# Editing a nanobody against CutA

The target is the bacterial divalent-cation tolerance protein CutA: MDAIIQVTTTGDDRNMMEKIGRIIVEQRLASCAQISGPFKSIYWWKGNIEETEEWSCILKSTKAHYEEIQNKIKELHSYDVPEIISVEINRTLPDYEQWVREETANH

The starting nanobody, numbered sequentially along the chain as the target is: QVQLVESGGGLVQAGGSLRLSCAASGFTFIRRTLYWYRQAPGKEREWVAAIGWLGDSAEYADSVKGRFTISRDNAKNTVYLQMNSLKPEDTAVYYCYVKRSDDYWGQGTQVTVSA

Here is the predicted structure of the unmutated complex.
């Protein structure tokens, strides 16, 4: 059985996160997209601590869709190297899992 | 508000040099590739140079390779175009460009190279 996954991407442009989420759901690559923020991002870059404001886009899908999701995010994202990460979900409410599989199947 | 403000254009004789600057604000400068484009009178806007987010990858149009150098100063949120060995064919309005959810262009700076 193909695993349920959660994919996360982040960026400094709320409209971009919303656009990414919308396109991926419309294309049936994810069952839903959740946009949240703003939040403070703190990270090392070239020897300095950087602090920026970002938004996240969280997607629910199946493992088989990951590469297409990653490629679509890379196409739409304006960062040179964006955060795109996935976790496999080991337990799900059965009716929710069924919904995710159905909405990301061929239509 | 994304803002890109070019400066440093002017009139110069062929063989001369100019350094263009583009000051950026309203977005996370260090996460993106920055670009220079130019548009000569009666011509379409054309790509000139690009520099990646780490500052160690620069690309150039064939027409300017070896003469132009793009660089960035991330502490100042500024990208530069050092233009050497200028030719009359380099006469154009030069634009700074970055993509976020939409395309963002500066207002441009005029470079005129006299024979």
């Amino acid at each position: 059985m193909d695993a349920i996954i959660q994919v996360t991407t982040t960026g400094d442009d709320r409209n971009m996160m919303e656009k990414i989420g919308r396109i991926i759901v419309e294309q049936r690559l994810a069952s839903c997209a959740q946009i949240s923020g703003p939040f403070k991002s703190i990270y090392w870059w070239k020897g300095n601590i950087e602090e920026t404001e970002e938004w996240s886009c969280i997607l629910k899908s199946t493992k088989a869709h990951y590469e297409e999701i990653q490629n679509k995010i890379k196409e739409l994202h304006s960062y040179d190297v964006p955060e795109i990460i996935s976790v496999e979900i080991n337990r799900t409410l059965p009716d929710y899992e069924q919904w995710v599989r159905e909405e990301t199947a061929n239509h | 508000q994304v803002q890109l403000v070019e400066s440093g254009g002017g009139l110069v004789q062929a063989g001369g040099s100019l350094r263009l600057s583009c000051a950026a604000s309203g977005f996370t400068f260090i996460r993106r590739t920055l670009y220079w484009y130019r548009q000569a009178p009666g011509k379409e806007r054309e790509w000139v140079a690009a520099i990646g987010w780490l500052g160690d990858s620069a690309e150039y149009a064939d027409s300017v390779k070896g003469r132009f150098t793009i660089s960035r100063d991330n502490a100042k949120n500024t990208v530069y175009l050092q233009m050497n060995s200028l030719k009359p064919e380099d006469t154009a309005v030069y634009y700074c460009y970055v993509k976020r959810s939409d395309d963002y262009w500066g207002q441009g700076t005029q470079v005129t190279v006299s024979a």

Every structure and every change in binding described here comes from computer prediction, not from measurement.

## CDR1 and the target's acidic residues

Is the T33S mutant expected to keep, gain or lose binding to CutA? It is likely to gain. The nanobody's Thr33, in CDR1, hydrogen-bonds to the target's Asp80 through its backbone and side chain, and Ser33 does the same. Serine keeps the hydroxyl that suits a carboxylate and sheds a methyl group, which may ease the fit, but the contacts themselves do not explain the gain. T33S is carried forward into the current lead.

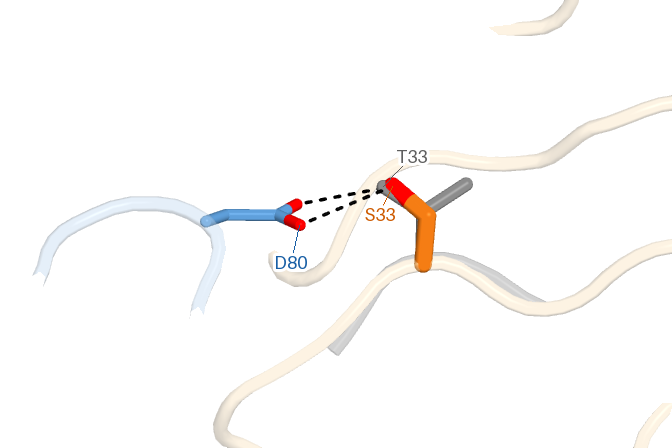
T33S beside the target's Asp80, with the old side chain in gray, the new one in orange and target residues in blue. In every panel, a dashed line is a polar contact in that particular model; some don't hold up in repeat predictions, and the text doesn't count them.

Is I30K/R31Y predicted to be a poorer binder than the current lead? Yes, far poorer, and it cannot be placed reliably on the target. In the lead, the nanobody's Ile30 rests against the target's Trp45 and Glu50. Arg31 forms a salt bridge with the target's Glu54, lies against Tyr79, hydrogen-bonds to the backbone of Val81 and pairs backbone to backbone with Asp80. Tyrosine cannot supply that salt bridge, a plausible cause of the loss, though the lysine may contribute too.

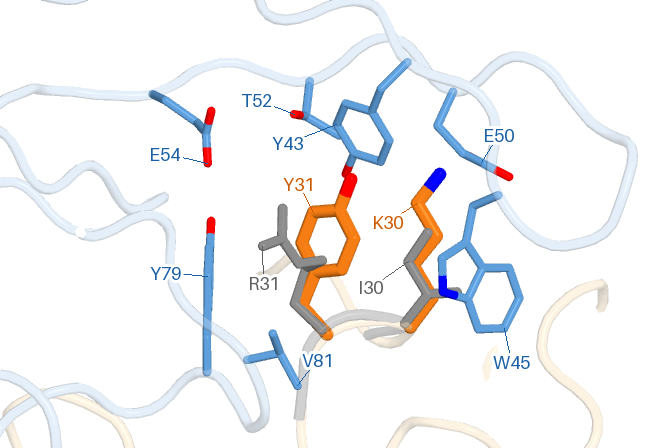
I30K/R31Y laid onto the earlier design's pose, near the target's Trp45, Glu50, Glu54 and Tyr79.

Where does I30Y/R31Y land in the prediction: better, worse or tied? Much worse, again without a trustworthy binding position. An aromatic ring at position 30 might seem a natural partner for the target's Trp45, but it does not rescue the design. Suspicion falls on the shared R31Y edit, although neither mutant isolates it.

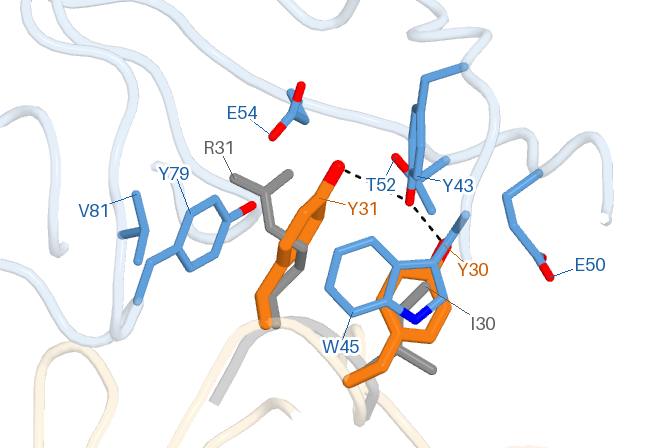
I30Y/R31Y among the target's Tyr43, Trp45, Glu50, Glu54 and Tyr79.

Is the nanobody expected to bind better with R32F? No, far worse, and its placement becomes uncertain. Arg32 in CDR1 makes a salt bridge with the target's Asp12, hydrogen-bonds to Ser78 and leans against Ser78 and Tyr79. Phenylalanine offers bulk but neither charge nor a hydrogen-bond donor, so it probably leaves those polar partners unsatisfied.

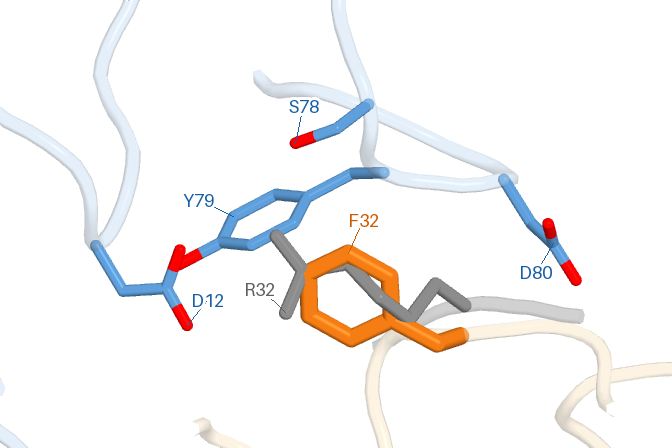
R32F near the target's Asp12, Ser78, Tyr79 and Asp80.

## CDR3 beside Asp13

Should we expect S101N to keep, gain or lose binding? It is likely to keep it. The nanobody's Ser101 hydrogen-bonds to the target's Asp13 through its backbone and side chain, and touches Asn15 and Met16 in the adjoining helix. Asn101 retains only the Met16 contact. The serine's bonds therefore appear dispensable, but with no gain to show, the lead keeps Ser101.

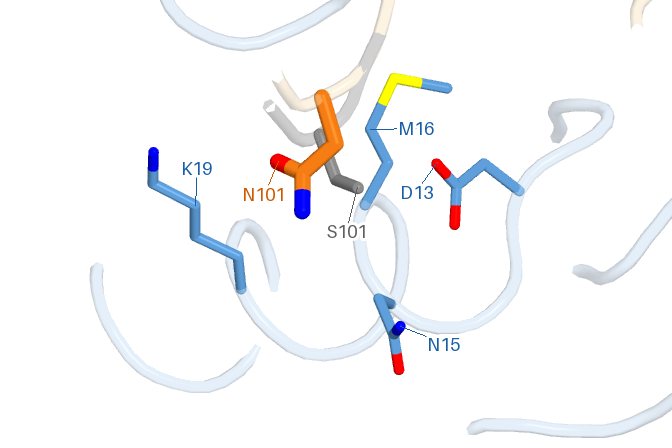
S101N beside the target's Asp13, Asn15, Met16 and Lys19.

## CDR1 along Tyr79 and Asp80

Is R31H a poorer predicted binder than the current lead? Yes, it is poorer. His31 preserves the backbone pairing with the target's Asp80 and the contact with Tyr79, and it adds a hydrogen bond and packing with Tyr43. However, the salt bridge to Glu54 and the bond to the Val81 backbone disappear. Histidine is shorter than arginine and mostly neutral, and its new contacts apparently cannot make up the difference.

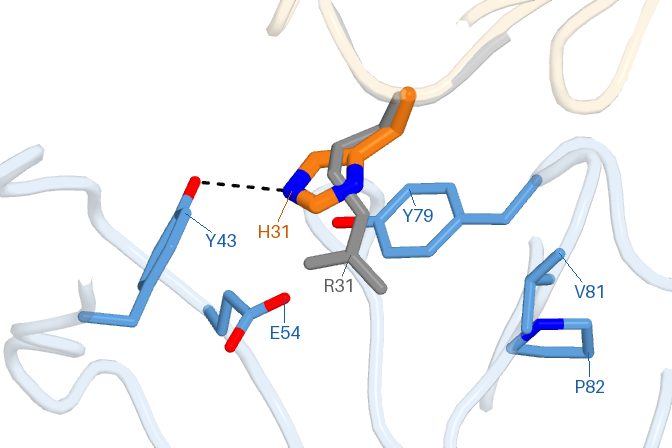
R31H among the target's Tyr43, Glu54, Tyr79 and Val81.

Does R31D come out better, worse or tied in predicted binding? Far worse, with no dependable model of the complex. The edit replaces a long, positive side chain with a short, negative one. It would give up the salt bridge to the target's Glu54 and might repel that residue as well.

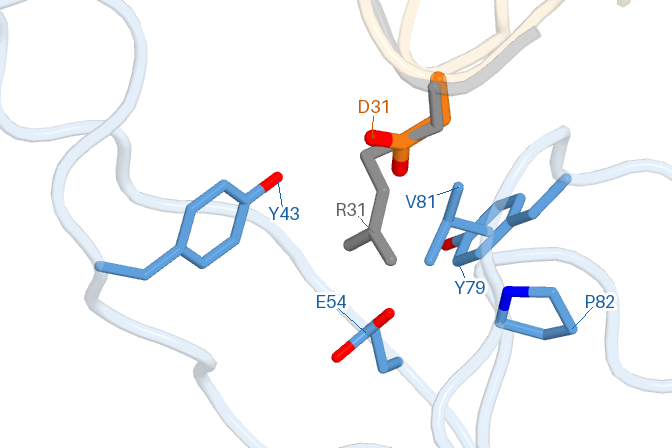
R31D laid onto the earlier design's pose, near the target's Tyr43, Glu54, Tyr79 and Val81.

Does S33Y improve the modelled binding? No, it makes it much worse, and the nanobody no longer settles into a clear position. Ser33 holds the target's Asp80 at close range with its backbone and hydroxyl. Tyrosine also has a hydroxyl, but at the far end of a large ring. With serine ahead of threonine and tyrosine far behind, this site seems to have little spare room.

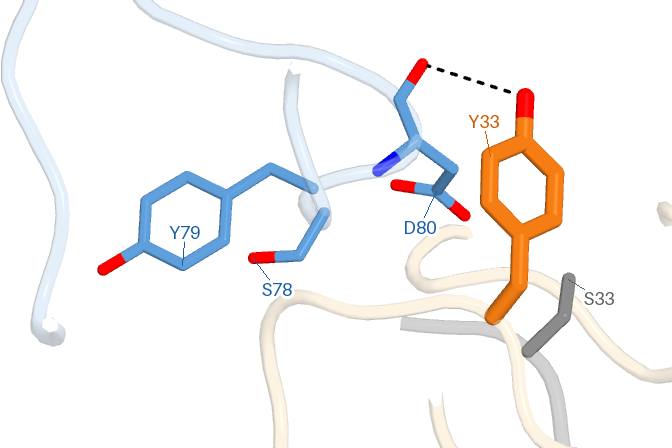
S33Y beside the target's Ser78, Tyr79 and Asp80.

Is R31Q likely to keep, gain or lose binding? It is predicted to lose a great deal, and its position on the target is unresolved. Glutamine can donate hydrogen bonds, but it lacks the reach and charge that Arg31 brings to the target's Glu54. Since a neutral replacement also fares badly, repulsion is unlikely to be the whole story at this position. Histidine may have softened the loss through its contacts with Tyr43.

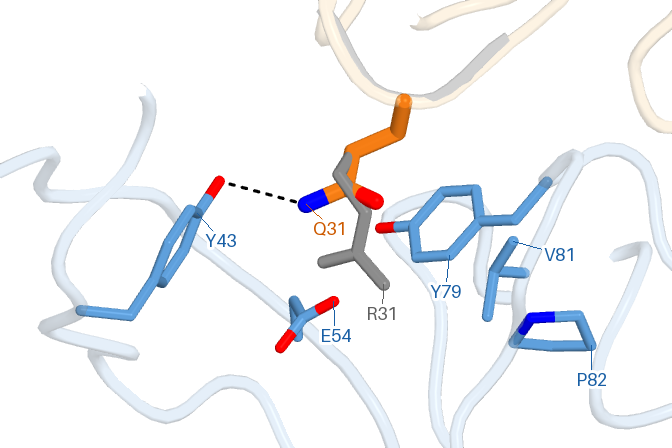
R31Q among the target's Tyr43, Glu54, Tyr79 and Val81.

## CDR2 and Trp45

Is W53N expected to be a poorer binder than the current lead? No, the two are about equivalent. The nanobody's Trp53, in CDR2, lies against the target's Trp45, Asp80 and Val81, and its backbone hydrogen-bonds to Asp80. Asn53 keeps the Asp80 contacts and lets the others go. A large ring evidently is not essential here, perhaps because the backbone bond does much of the work. Trp53 stays in the lead.

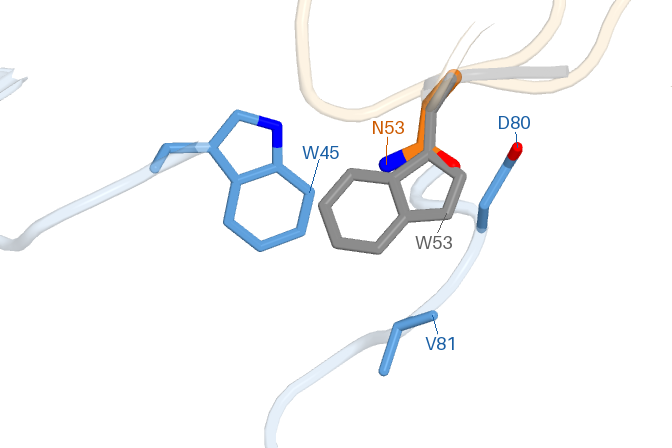
W53N beside the target's Trp45, Asp80 and Val81.

How does the prediction rate L54I: better, worse or a tie? Worse. The nanobody's Leu54 nestles against the target's Trp45 while its backbone hydrogen-bonds to Lys46. Ile54 keeps the backbone bond but loses touch with Trp45. The two side chains are about equally hydrophobic, so shape is the likely issue: isoleucine branches closer to the backbone and may not present the same surface to the ring.

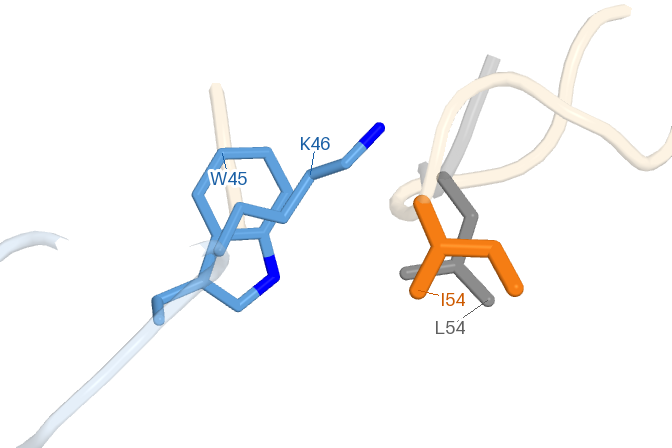
L54I next to the target's Trp45 and Lys46.

## Around Asp12, Asp13 and Glu54

Is binding predicted to be better with T28I? No, it is about the same. Thr28 in CDR1 touches the target's Asp12 and hydrogen-bonds to it through backbone and hydroxyl. Ile28 gives up the hydroxyl's bond, keeps the other Asp12 contacts and reaches the target's Thr52 on a nearby strand. This looks like an even trade of a polar contact for a nonpolar one, and the lead retains Thr28.

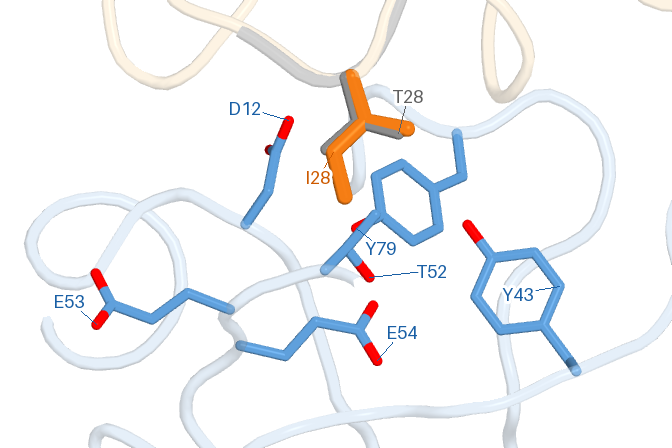
T28I near the target's Asp12, Tyr43, Thr52 and Glu54.

Would R31E/S101A be expected to keep, gain or lose binding? It is likely to lose heavily, and no reliable complex emerges. Glu31 would put a negative charge where arginine paired with the target's Glu54, while Ala101 removes the hydroxyl that bonded to Asp13. The earlier single edits point toward position 31, since R31D was very costly and S101N was tolerated, but this mutant cannot separate the two effects.

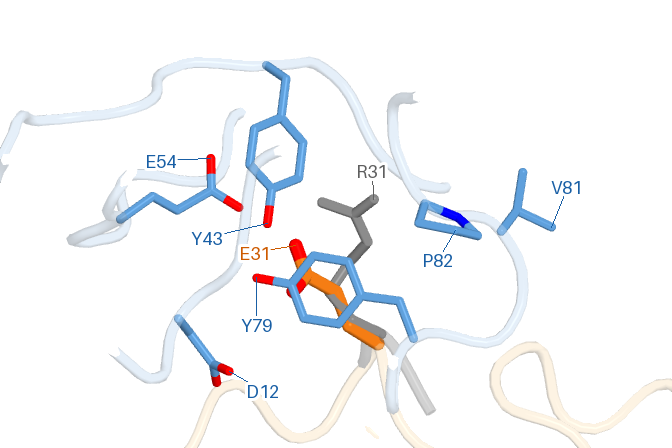
R31E laid onto the earlier design's pose, near the target's Asp12, Tyr43, Glu54 and Tyr79.

## The Tyr43 and Trp45 surface

Is I30H a poorer binder than the current lead in the prediction? No, it is a better one. Like Ile30, the nanobody's His30 rests against the target's Trp45 and Glu50, but it also contacts Tyr43 and hydrogen-bonds to it. A ring with polar nitrogens seems well suited to these strands, which mix aromatic and polar groups. Unlike R31H, this edit engages Tyr43 without sacrificing Arg31. I30H joins T33S in the lead.

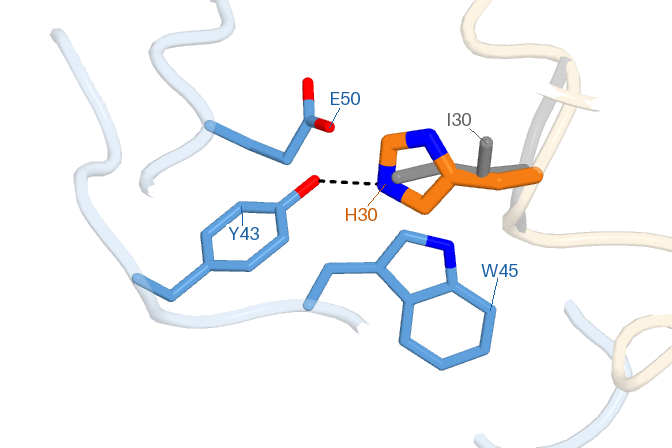
I30H against the target's Tyr43, Trp45 and Glu50.

Is H30P/W53F predicted to be better, worse or tied? Far worse, with no convincing placement on CutA. Proline cannot make the hydrogen bond from His30 to the target's Tyr43, and its rigid backbone could distort CDR1 right beside Arg31. Phe53 meanwhile offers a smaller ring to the target's Trp45 and Val81. Proline is the likelier culprit, given that position 53 tolerated asparagine, but the edits come as a pair.

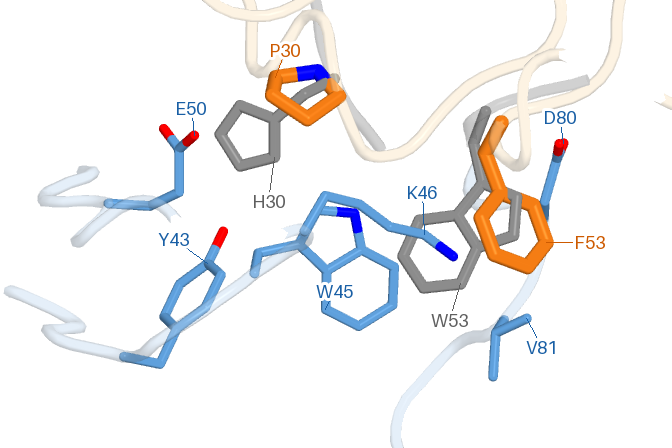
H30P/W53F near the target's Tyr43, Trp45, Glu50, Asp80 and Val81.

## CDR2 and CDR3 around the Asp80 loop

Is the nanobody expected to bind better with W53Y/Y104W? Yes, better. Tyr53 makes the same contacts as Trp53, touching the target's Trp45, Asp80 and Val81 and keeping the backbone bond to Asp80. Position 104 in CDR3 has no consistent contact with the target as either tyrosine or tryptophan.

The contacts change elsewhere in CDR3. The nanobody's Lys99 now hydrogen-bonds to the backbones of the target's Glu75 and Leu76 and lies against Ser78, while Arg100 loses its bond to the Asp12 backbone. A shift of the loop could explain the gain, but neither edit can take the credit alone. Both are carried forward.

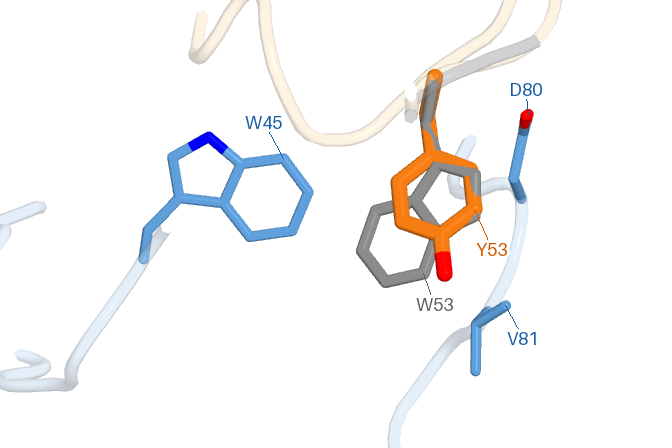
W53Y beside the target's Trp45, Asp80 and Val81.

Should Y53F keep, gain or lose predicted binding? It is likely to lose some. Phe53 touches the same target residues as Tyr53, namely Trp45, Asp80 and Val81, and keeps the backbone bond, so the contacts do not explain the drop. Tryptophan, asparagine and tyrosine all carry a polar group that phenylalanine lacks, which may matter next to a charged aspartate. The lead keeps Tyr53.

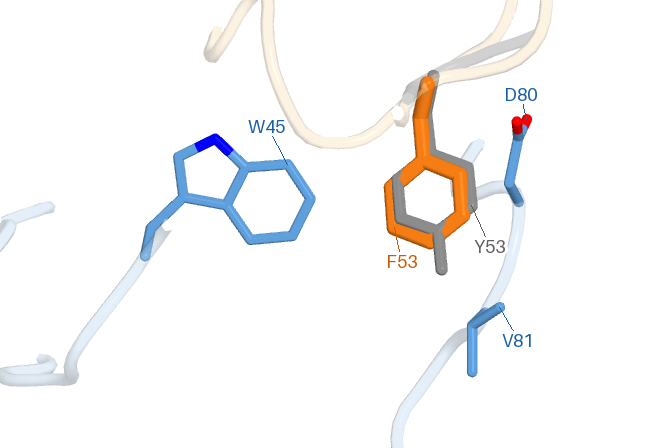
Y53F beside the target's Trp45, Asp80 and Val81.

Is G52R/K99F a poorer modelled binder than the current lead? Yes, it is poorer. The nanobody's Gly52 in CDR2 only grazes the target's Asp80, whereas Arg52 forms a salt bridge with it. In CDR3, Phe99 touches the target's Met16 and Ser78 but gives up the lysine's bonds to the backbones of Glu75 and Leu76. Arg100 regains its bond to the Asp12 backbone. Losing the lysine's bonds may outweigh these additions, or arginine may fit poorly where glycine was. The pair leaves that open, and neither edit is kept.

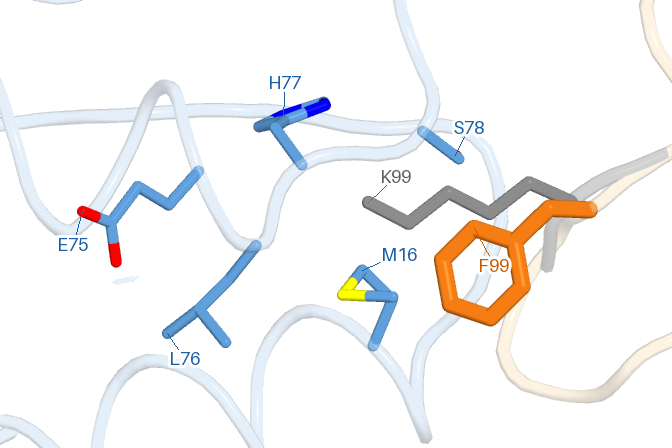
K99F near the target's Met16, Glu75, Leu76 and Ser78.

## What CutA wants from a binder

The best design overall carries I30H/T33S/W53Y/Y104W. It is predicted to bind far better than the starting nanobody, and its interface is modelled with confidence.

Its sequence is: QVQLVESGGGLVQAGGSLRLSCAASGFTFHRRSLYWYRQAPGKEREWVAAIGYLGDSAEYADSVKGRFTISRDNAKNTVYLQMNSLKPEDTAVYYCYVKRSDDWWGQGTQVTVSA

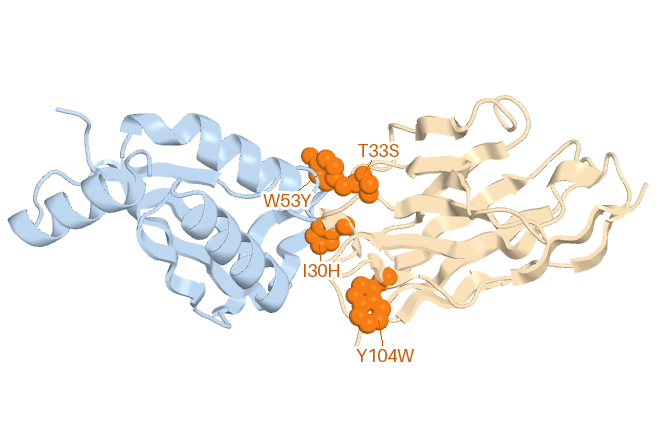
The whole final complex, with the target in pale blue, the nanobody in pale orange and the side chains that differ from the start as orange spheres.

The predictions favor a binder anchored by CDR1. They call for arginine at position 31 to pair with the target's Glu54, arginine at 32 to pair with Asp12, and a small hydroxyl side chain at 33, preferably serine, to hold Asp80. At position 30 they favor histidine, which adds a hydrogen bond to Tyr43 while staying against Trp45.

In CDR2 they favor leucine at 54 against the target's Trp45, and tyrosine over phenylalanine at 53, with the backbone bonded to Asp80. In CDR3, the best design uses Lys99 to reach the backbone at the end of a target helix and Arg100 to pair with Asp12 and Asp13, though neither was tested alone. Trp104 is supported only together with Tyr53. Positions 28 and 101 look more forgiving, accepting isoleucine and asparagine respectively.

The predictions argue against replacing either CDR1 arginine, putting a bulky ring at 33, swapping Leu54 for isoleucine and, less certainly, placing proline at 30. On this acidic surface edged with aromatic rings, they favor keeping the well-placed positive charges and refining the fit around them.